# A two-helix minibinder against a head decoration protein

A lone tryptophan sits in a loop near the start of the head decoration protein from Negativicoccus succinicivorans, the target here. The binder is a 63-residue minibinder with two helices joined by a loop.

Target sequence: MNLVNKNVGSAAWETLLAGNFPVKTRTITLKKPDKEILFGSAIGLATADKKGALVSKAASDGTEKVYGILLHDVAVADADVPAVVAVTGEFVQDHIIFADGTKADDVRLQAEDRNIYLRKLVNVDKGEK

Starting binder: SREELKEVAKQMKGVAKNMQSLMDKAKKKGAVDEKYVEITFGLLQSMYDELQEEYDELAAELN

Predicted starting complex, target first:
């Protein structure tokens, strides 16, 4: 079967990673997800209870900073759930999901302090052509 | 404590739900990459096994 379509739907490891920097993982507790949180979401930890939430530059509870990048989808739940995040690595910034209005540039330097490198795709690799 | 046991059980239920969600997506043709499913299920299984171990330890303390 000659399938030329690559699945680039909700998640693919190849589309998330921008380089060879080692990816290290850590399990965290996500705050009760009121909606699905997708693979590639930037996750910050609240200072008070160390629970994770989507990074928002508007936050002031610690979740305005990137702690890690979510490595699997998380379904809606009625309670906090464990999740695995990458706490190091090089990531394609266009595939990182943030909360309302937050962009990679808002967190870039802070993320680098944690060995999380958000890369622009300035080189249009023509694998898709 | 019983509170801790209940919390771990909720966490295990959450991980199991995410494992099921992954498998549901894997059944949909073209929805997720095969390598993504393989690696991600491994991560979720590891989490579940660790929680199961914690659950068993807490349950033993209460009995």
């Amino acid at each position: 079967m000659n399938l030329v379509n690559k699945n680039v739907g909700s998640a693919a490891w190849e589309t998330l990673l921008a380089g060879n920097f080692p990816v290290k993982t850590r399990t965290i507790t996500l705050k009760k997800p009121d909606k699905e949180i997708l693979f590639g979401s930037a996750i910050g930890l609240a200072t008070a209870d160390k629970k994770g939430a989507l990074v928002s530059k508007a936050a002031s509870d610690g979740t305005e900073k990137v702690y890690g990048i979510l490595l699997h989808d998380v379904a809606v739940a009625d309670a906090d759930v464990p999740a695995v995040v990458a706490v190091t690595g090089e990531f394609v910034q266009d595939h990182i999901i943030f909360a309302d209005g937050t962009k990679a540039d808002d967190v870039r330097l802070q993320a680098e302090d944690r060995n999380i490198y958000l890369r622009k795709l300035v080189n249009v690799d023509k694998g898709e052509k | 404590s019983r509170e801790e046991l209940k919390e771990v059980a909720k966490q295990m239920k959450g991980v199991a739900k995410n494992m099921q969600s992954l498998m549901d997506k894997a059944k949909k043709k073209g929805a997720v990459d095969e390598k993504y499913v393989e690696i991600t299920f491994g991560l979720l299984q590891s989490m579940y096994d660790e929680l199961q171990e914690e659950y068993d330890e807490l349950a033993a303390e209460l009995n």

All structures and binding effects below are model predictions, and none is an experimental finding. Each mutant is made from the running best and compared with it. Residues belong to the binder unless marked as the target's.

## The two-helix binding face

Q: Suppose someone swaps in N18F+K25Y on helix 1. Is that a predicted upgrade for binding?

A: No, a large predicted downgrade. In the starting design, N18 lies against target V74 and hydrogen-bonds to the backbone of target A75, while K25 forms salt bridges with target E36 and D73. The mutant cannot be placed reliably on the target. Aromatic rings probably substitute poorly for these polar links, though neither change is tested alone.

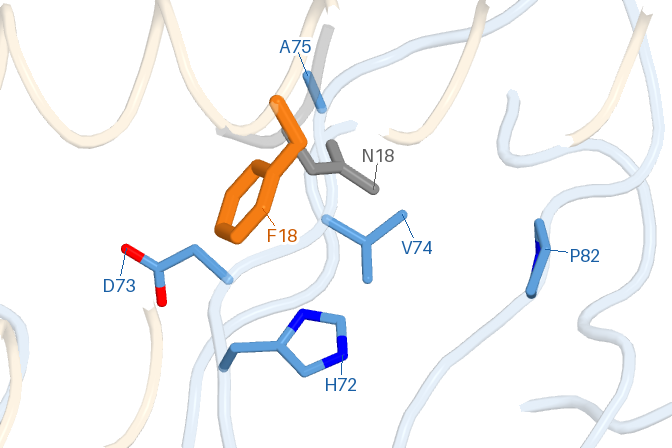
N18F laid onto the earlier pose near target V74 and A75, with the old side chain gray, the new one orange and target residues blue. Here and below, any dashes link polar atoms that lie close in one sampled model; only those that persist from model to model count as bonds in the text.

Q: Does A31S+I39L+M47R make this a better or a worse binder in the model?

A: A far worse one by prediction, with no dependable bound structure. Before the changes, loop residue A31 grazes target N7, G9 and S10, I39 meets target W13, and M47 rests on target T27, P82, A83 and V84. A charged arginine on that mostly nonpolar patch is a plausible cause, but the other changes may contribute.

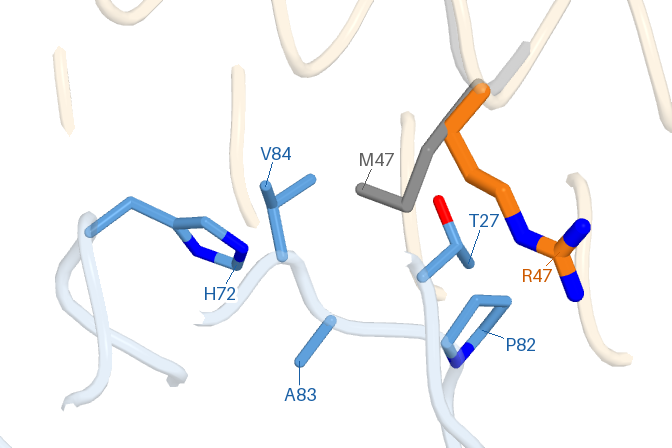
M47R laid onto the earlier pose near target T27, P82, A83 and V84.

Q: Is it correct that G14A is predicted to outperform the running best?

A: Incorrect; predicted binding is on par. In helix 1, G14 only brushes target V81, and alanine's methyl group makes that a proper contact. Meanwhile N18 loses touch with target V74, which may offset the gain. The starting design stays.

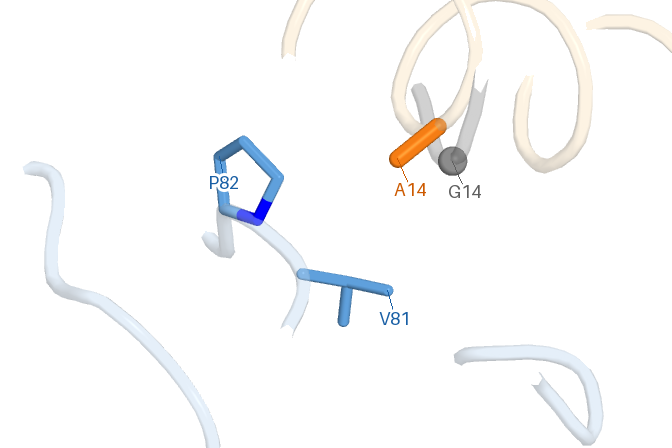
G14A beside target V81 and P82.

Q: Is it true that G14F+Y36W leaves computed binding unaffected?

A: No, computed binding drops steeply, and the mutant has no trustworthy placement. G14 lies close to target V81. Y36, on helix 2, contacts target A11, W13 and F39 and hydrogen-bonds to the backbone of target D73. Both replacements add bulk, so crowding at either position could be responsible.

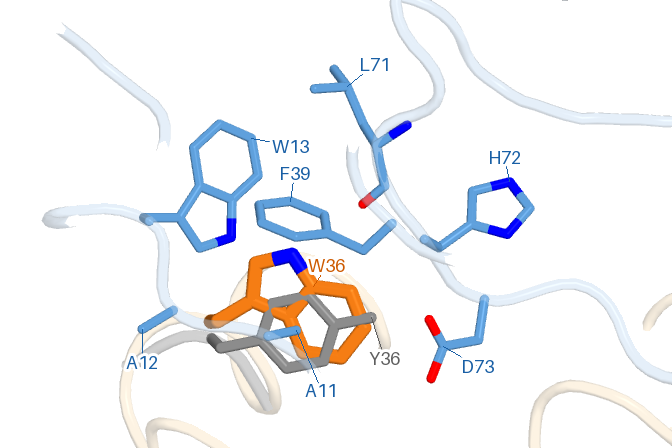
Y36W laid onto the earlier pose near target A11, W13, F39 and D73.

## The tryptophan loop and helix 1

Q: Does Y36L hurt or help predicted binding?

A: It helps, and the mutant becomes the running best. Leucine gives up the tyrosine's contacts, including the hydrogen bond to target D73, and settles against target L71 as the binder adopts a different pose. A compact nonpolar side chain may allow a fit that a large ring prevents. Because the whole binder moves, the gain cannot be assigned to one contact.

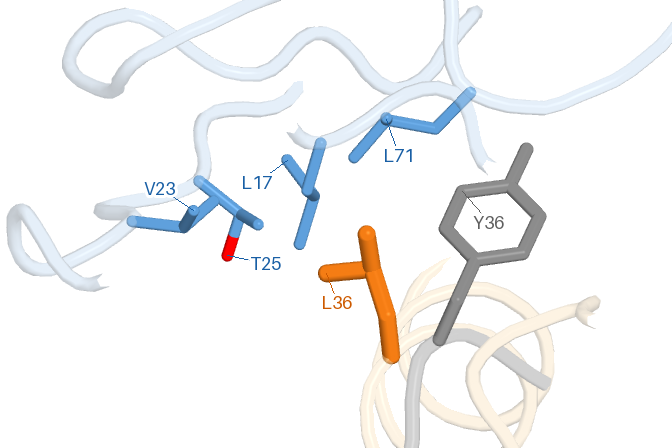
Y36L, with the old binder laid onto the new pose, near target L17, V23, T25 and L71.

Q: Going by the predictions, would you keep Q11Y or drop it?

A: Drop it; predicted binding suffers badly. Q11, in helix 1, originally rests on target P82, but in the running best it hydrogen-bonds to the backbone of target D80. With tyrosine, no convincing complex emerges. A rigid ring probably cannot reproduce the bond made by glutamine's flexible amide.

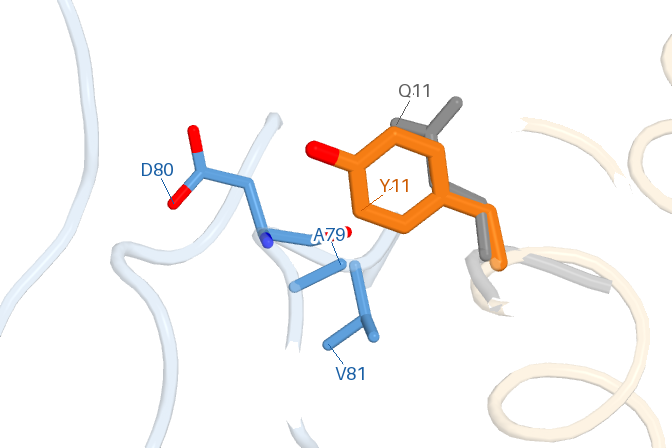
Q11Y laid onto the earlier pose near target A79, D80 and V81.

Q: Suppose E34S+V37A goes into helix 2. Does the model call that an upgrade?

A: Yes, a predicted upgrade, and both changes carry forward. Neither E34 nor V37 has a steady target contact. Afterward, A37 sits against target W13 and S34 lightly touches it, while L51 gains contact with target P82. Smaller side chains may let the helix approach the tryptophan ring, though their separate contributions are unknown.

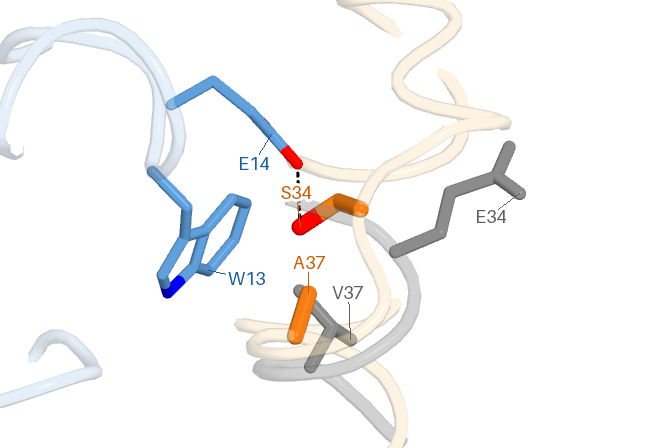
V37A and E34S beside target W13 and E14.

Q: Is the binder expected to be better or worse with K17Y?

A: Much worse, by prediction. Lysine and tyrosine both lie against target A75 from this helix 1 position, but the pose shifts in the mutant. The local contact does not explain the loss. Possibly the stiff ring displaces a helix that the flexible lysine leaves undisturbed.

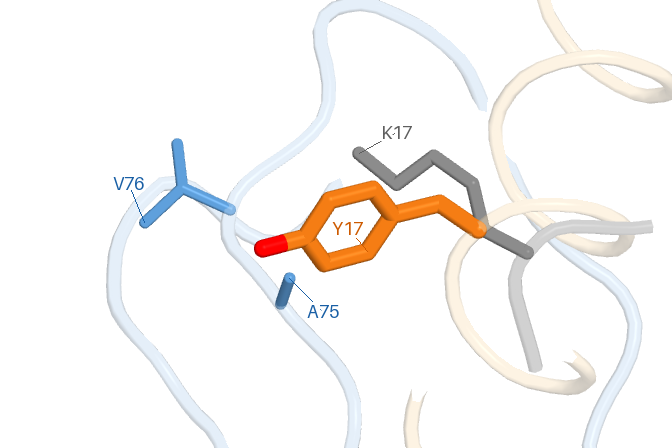
K17Y beside target A75 and V76.

Q: Is it correct that G14A+K29N outperforms the running best in modelled binding?

A: Correct; it is predicted to bind better and becomes the running best. A14 again firms up the contact with target V81. K29, at the end of helix 1, merely skims target S10, whereas N29 nestles against it and hydrogen-bonds to its backbone. Elsewhere, K10 gains a salt bridge with target D78 and L43 reaches target T27, while L51 leaves target P82. G14A alone is neutral in the starting design, but the background and pose now differ, so K29N cannot take sole credit.

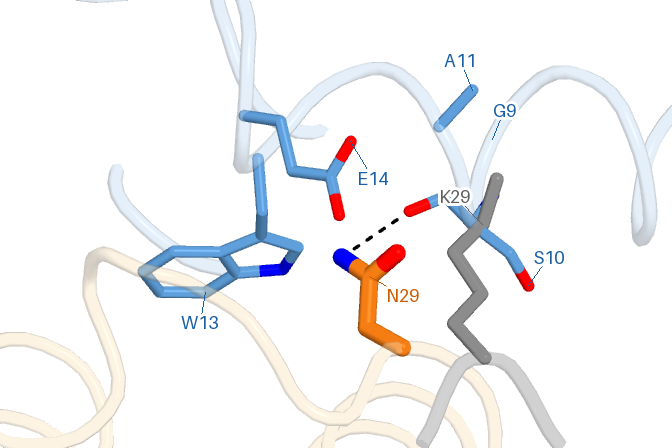
K29N near target G9, S10, A11 and W13.

## Helix 2 and the target's strands

Q: Would K28R+L44F leave predicted binding unaffected?

A: No, predicted binding falls sharply. Position 28, in helix 1, has no steady target contact with either side chain. On helix 2, L44 touches target H72 and V84, but F44 keeps only target H72. T40 also loses target L71 and H72, although I39 gains target T25. The pattern suggests that phenylalanine disrupts the close fit of helix 2, but the change is not isolated.

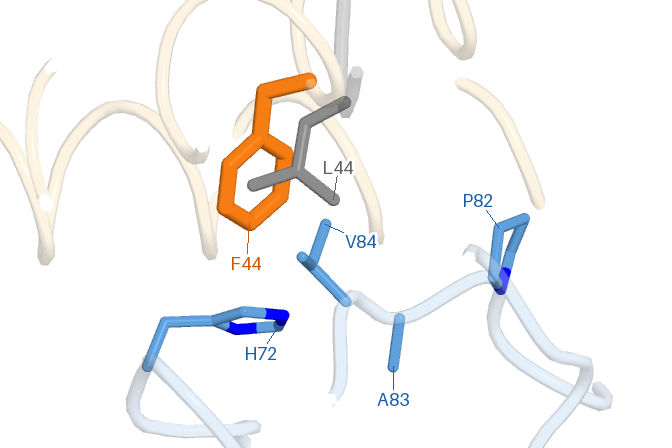
L44F near target H72, P82 and V84.

Q: Does S21T+K28R+M47I hurt or help binding in the model?

A: It helps predicted binding, and all three changes join the running best. Helix 1 residue S21 grazes target D73, while T21, with an extra methyl group, sits against it. I47 keeps methionine's contacts with target T27 and P82, and R28 remains free of steady contact. K10 gains target A79, and L43 loses target T27. A snugger fit at 21 or a less flexible side chain at 47 could explain the gain. K28R evidently can accompany either a gain or a loss.

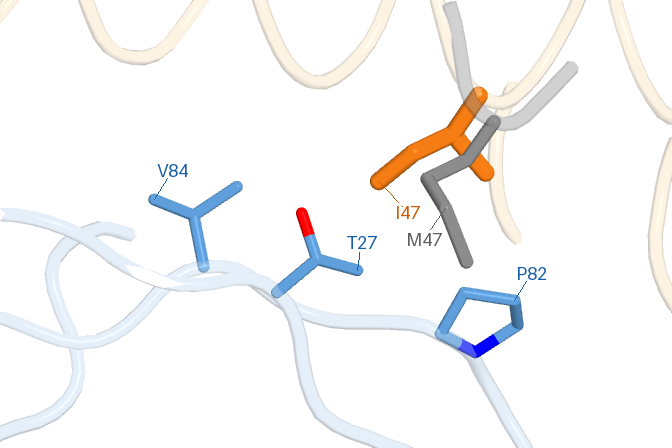
M47I near target T27, P82 and V84.

Q: Would you keep or drop K10M+L36H+T40Y, judging by the model?

A: Drop it; predicted binding suffers heavily, and the bound position becomes uncertain. In the running best, K10 lies along target D78 and A79 and forms a salt bridge with the aspartate. L36 contacts target W13 and L71, and T40 fits against target L71, H72 and V84. The mutant removes a charge, makes a nonpolar contact polar and adds bulk in a close-fitting spot. Any of these could be costly.

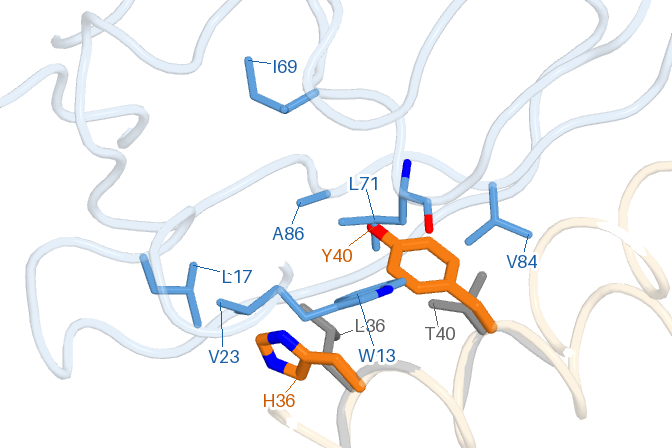
T40Y and L36H laid onto the earlier pose near target W13, L71 and V84.

## The tryptophan's flank and target residues 74–82

Q: Suppose L22H is swapped in. Is that a predicted upgrade?

A: No, more of a wash in the prediction. L22, on helix 1, leans on target W13. Histidine preserves that contact and also reaches target H72. The added contact may only compensate for losing leucine's nonpolar surface. The running best keeps L22.

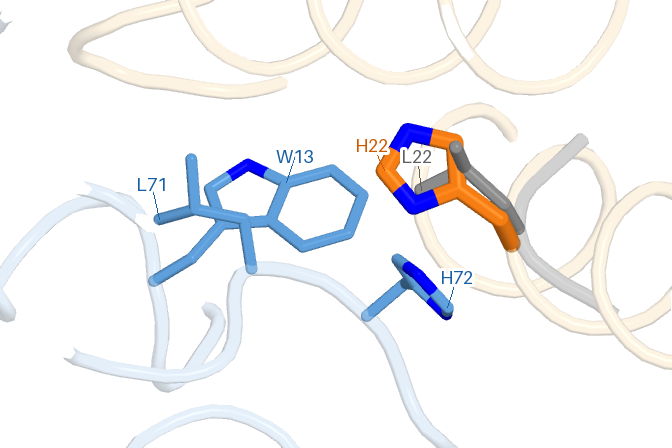
L22H near target W13, L71 and H72.

Q: Does L22H+G42E give a better or a worse binder, as computed?

A: Neither; computed binding stays comparable, and the changes are not kept. H22 again adds target H72 to the contact with target W13. Position 42, on helix 2, has no steady target contact as glycine or glutamate. A26 gains target W13 and S34 hydrogen-bonds to target E14, while K10 loses target A79. Since L22H alone fares similarly, G42E appears to matter little.

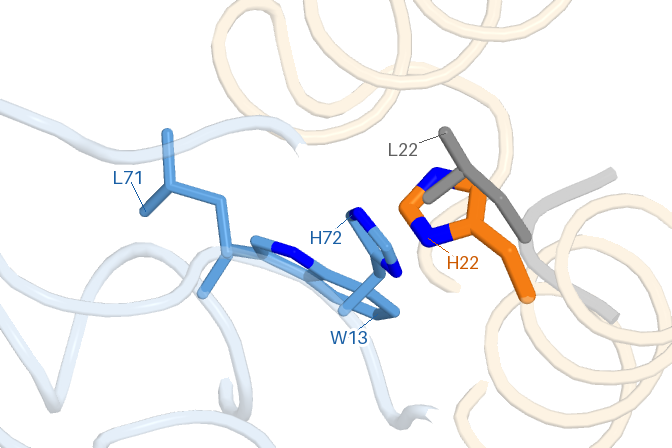
L22H beside target W13, L71 and H72.

Q: Is it correct that Q11E+L51F is expected to outperform the running best?

A: Incorrect; it is predicted to underperform by a wide margin, with no reliable placement. Q11 hydrogen-bonds to the backbone of target D80, and L51, on helix 2, only skims target P82. Glutamate lacks glutamine's hydrogen-bond donor and brings negative charge toward an acidic loop. That would fit the loss seen with Q11Y, though the larger F51 may also interfere.

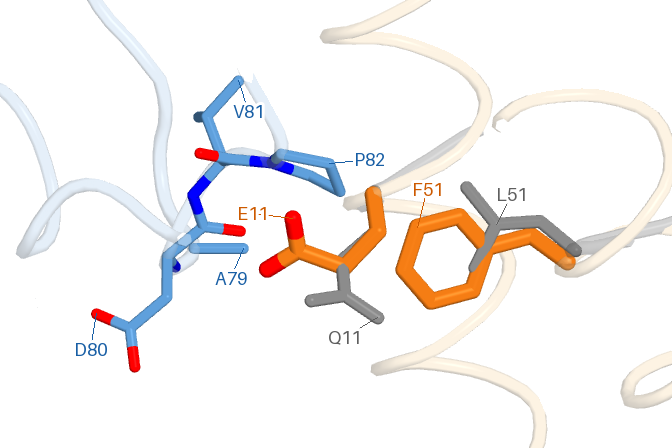
Q11E and L51F laid onto the earlier pose near target D80 and P82.

Q: Is it true that N18L+I47Y leaves modelled binding unaffected?

A: No, modelled binding drops greatly, and no credible complex forms. N18 contacts target V74 and hydrogen-bonds to the backbone of target A75, a bond leucine's side chain cannot make. I47 rests on target T27 and P82, where tyrosine may be too large. Both explanations fit the earlier N18F and M47R mutants, but neither position is ever changed alone.

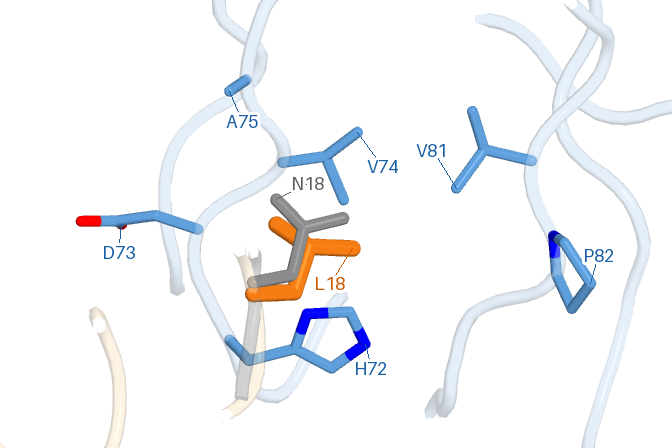
N18L laid onto the earlier pose near target V74, A75 and V81.

## The whole interface

The best design overall is the mutant that adds S21T+K28R+M47I, and its full set of changes is G14A+S21T+K28R+K29N+E34S+Y36L+V37A+M47I. It is predicted to bind far better than the start, with a confidently modelled interface.

Final binder: SREELKEVAKQMKAVAKNMQTLMDKAKRNGAVDSKLAEITFGLLQSIYDELQEEYDELAAELN

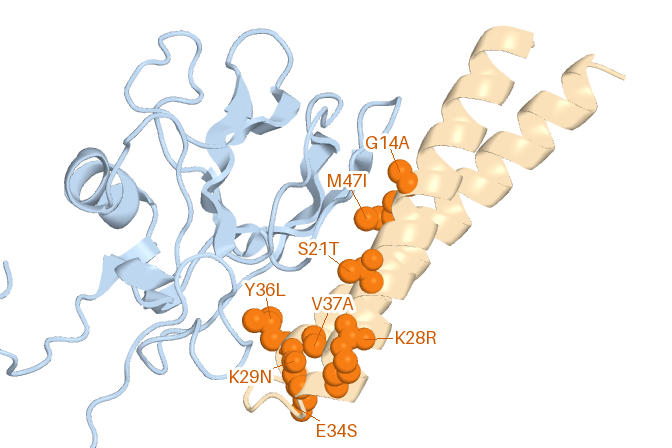
The final complex, with the target pale blue, the binder pale orange and side chains that differ from the start as orange spheres.

Along the target's acidic loop, the predictions favor a helix 1 that supplies positive charges and amides. K10 and K25 pair with target D78 and D73, while Q11 and N18 hydrogen-bond to the backbone of target D80 and A75. Between them, modest side chains fill in: A14 on target V81, V15 on target P82 and T21 on target D73. The flexible K17 lies along target A75.

Around target W13, the predictions favor small or aliphatic side chains at 22, 31, 36 and 37, with histidine tolerated at 22. Leucine in place of tyrosine at 36 is the only gain traced to a single change. Farther along helix 2, compact T40, L43, L44 and I47 cover target L71, H72, V84, P82 and T27.

Above all, the predictions favor avoiding new large aromatic side chains at this interface. Every mutant that introduces phenylalanine, tyrosine or tryptophan is predicted to bind far worse, although only Q11Y and K17Y show this on their own. With less certainty, they also argue against losing the amide at 11 or 18 and against placing a charge at 47.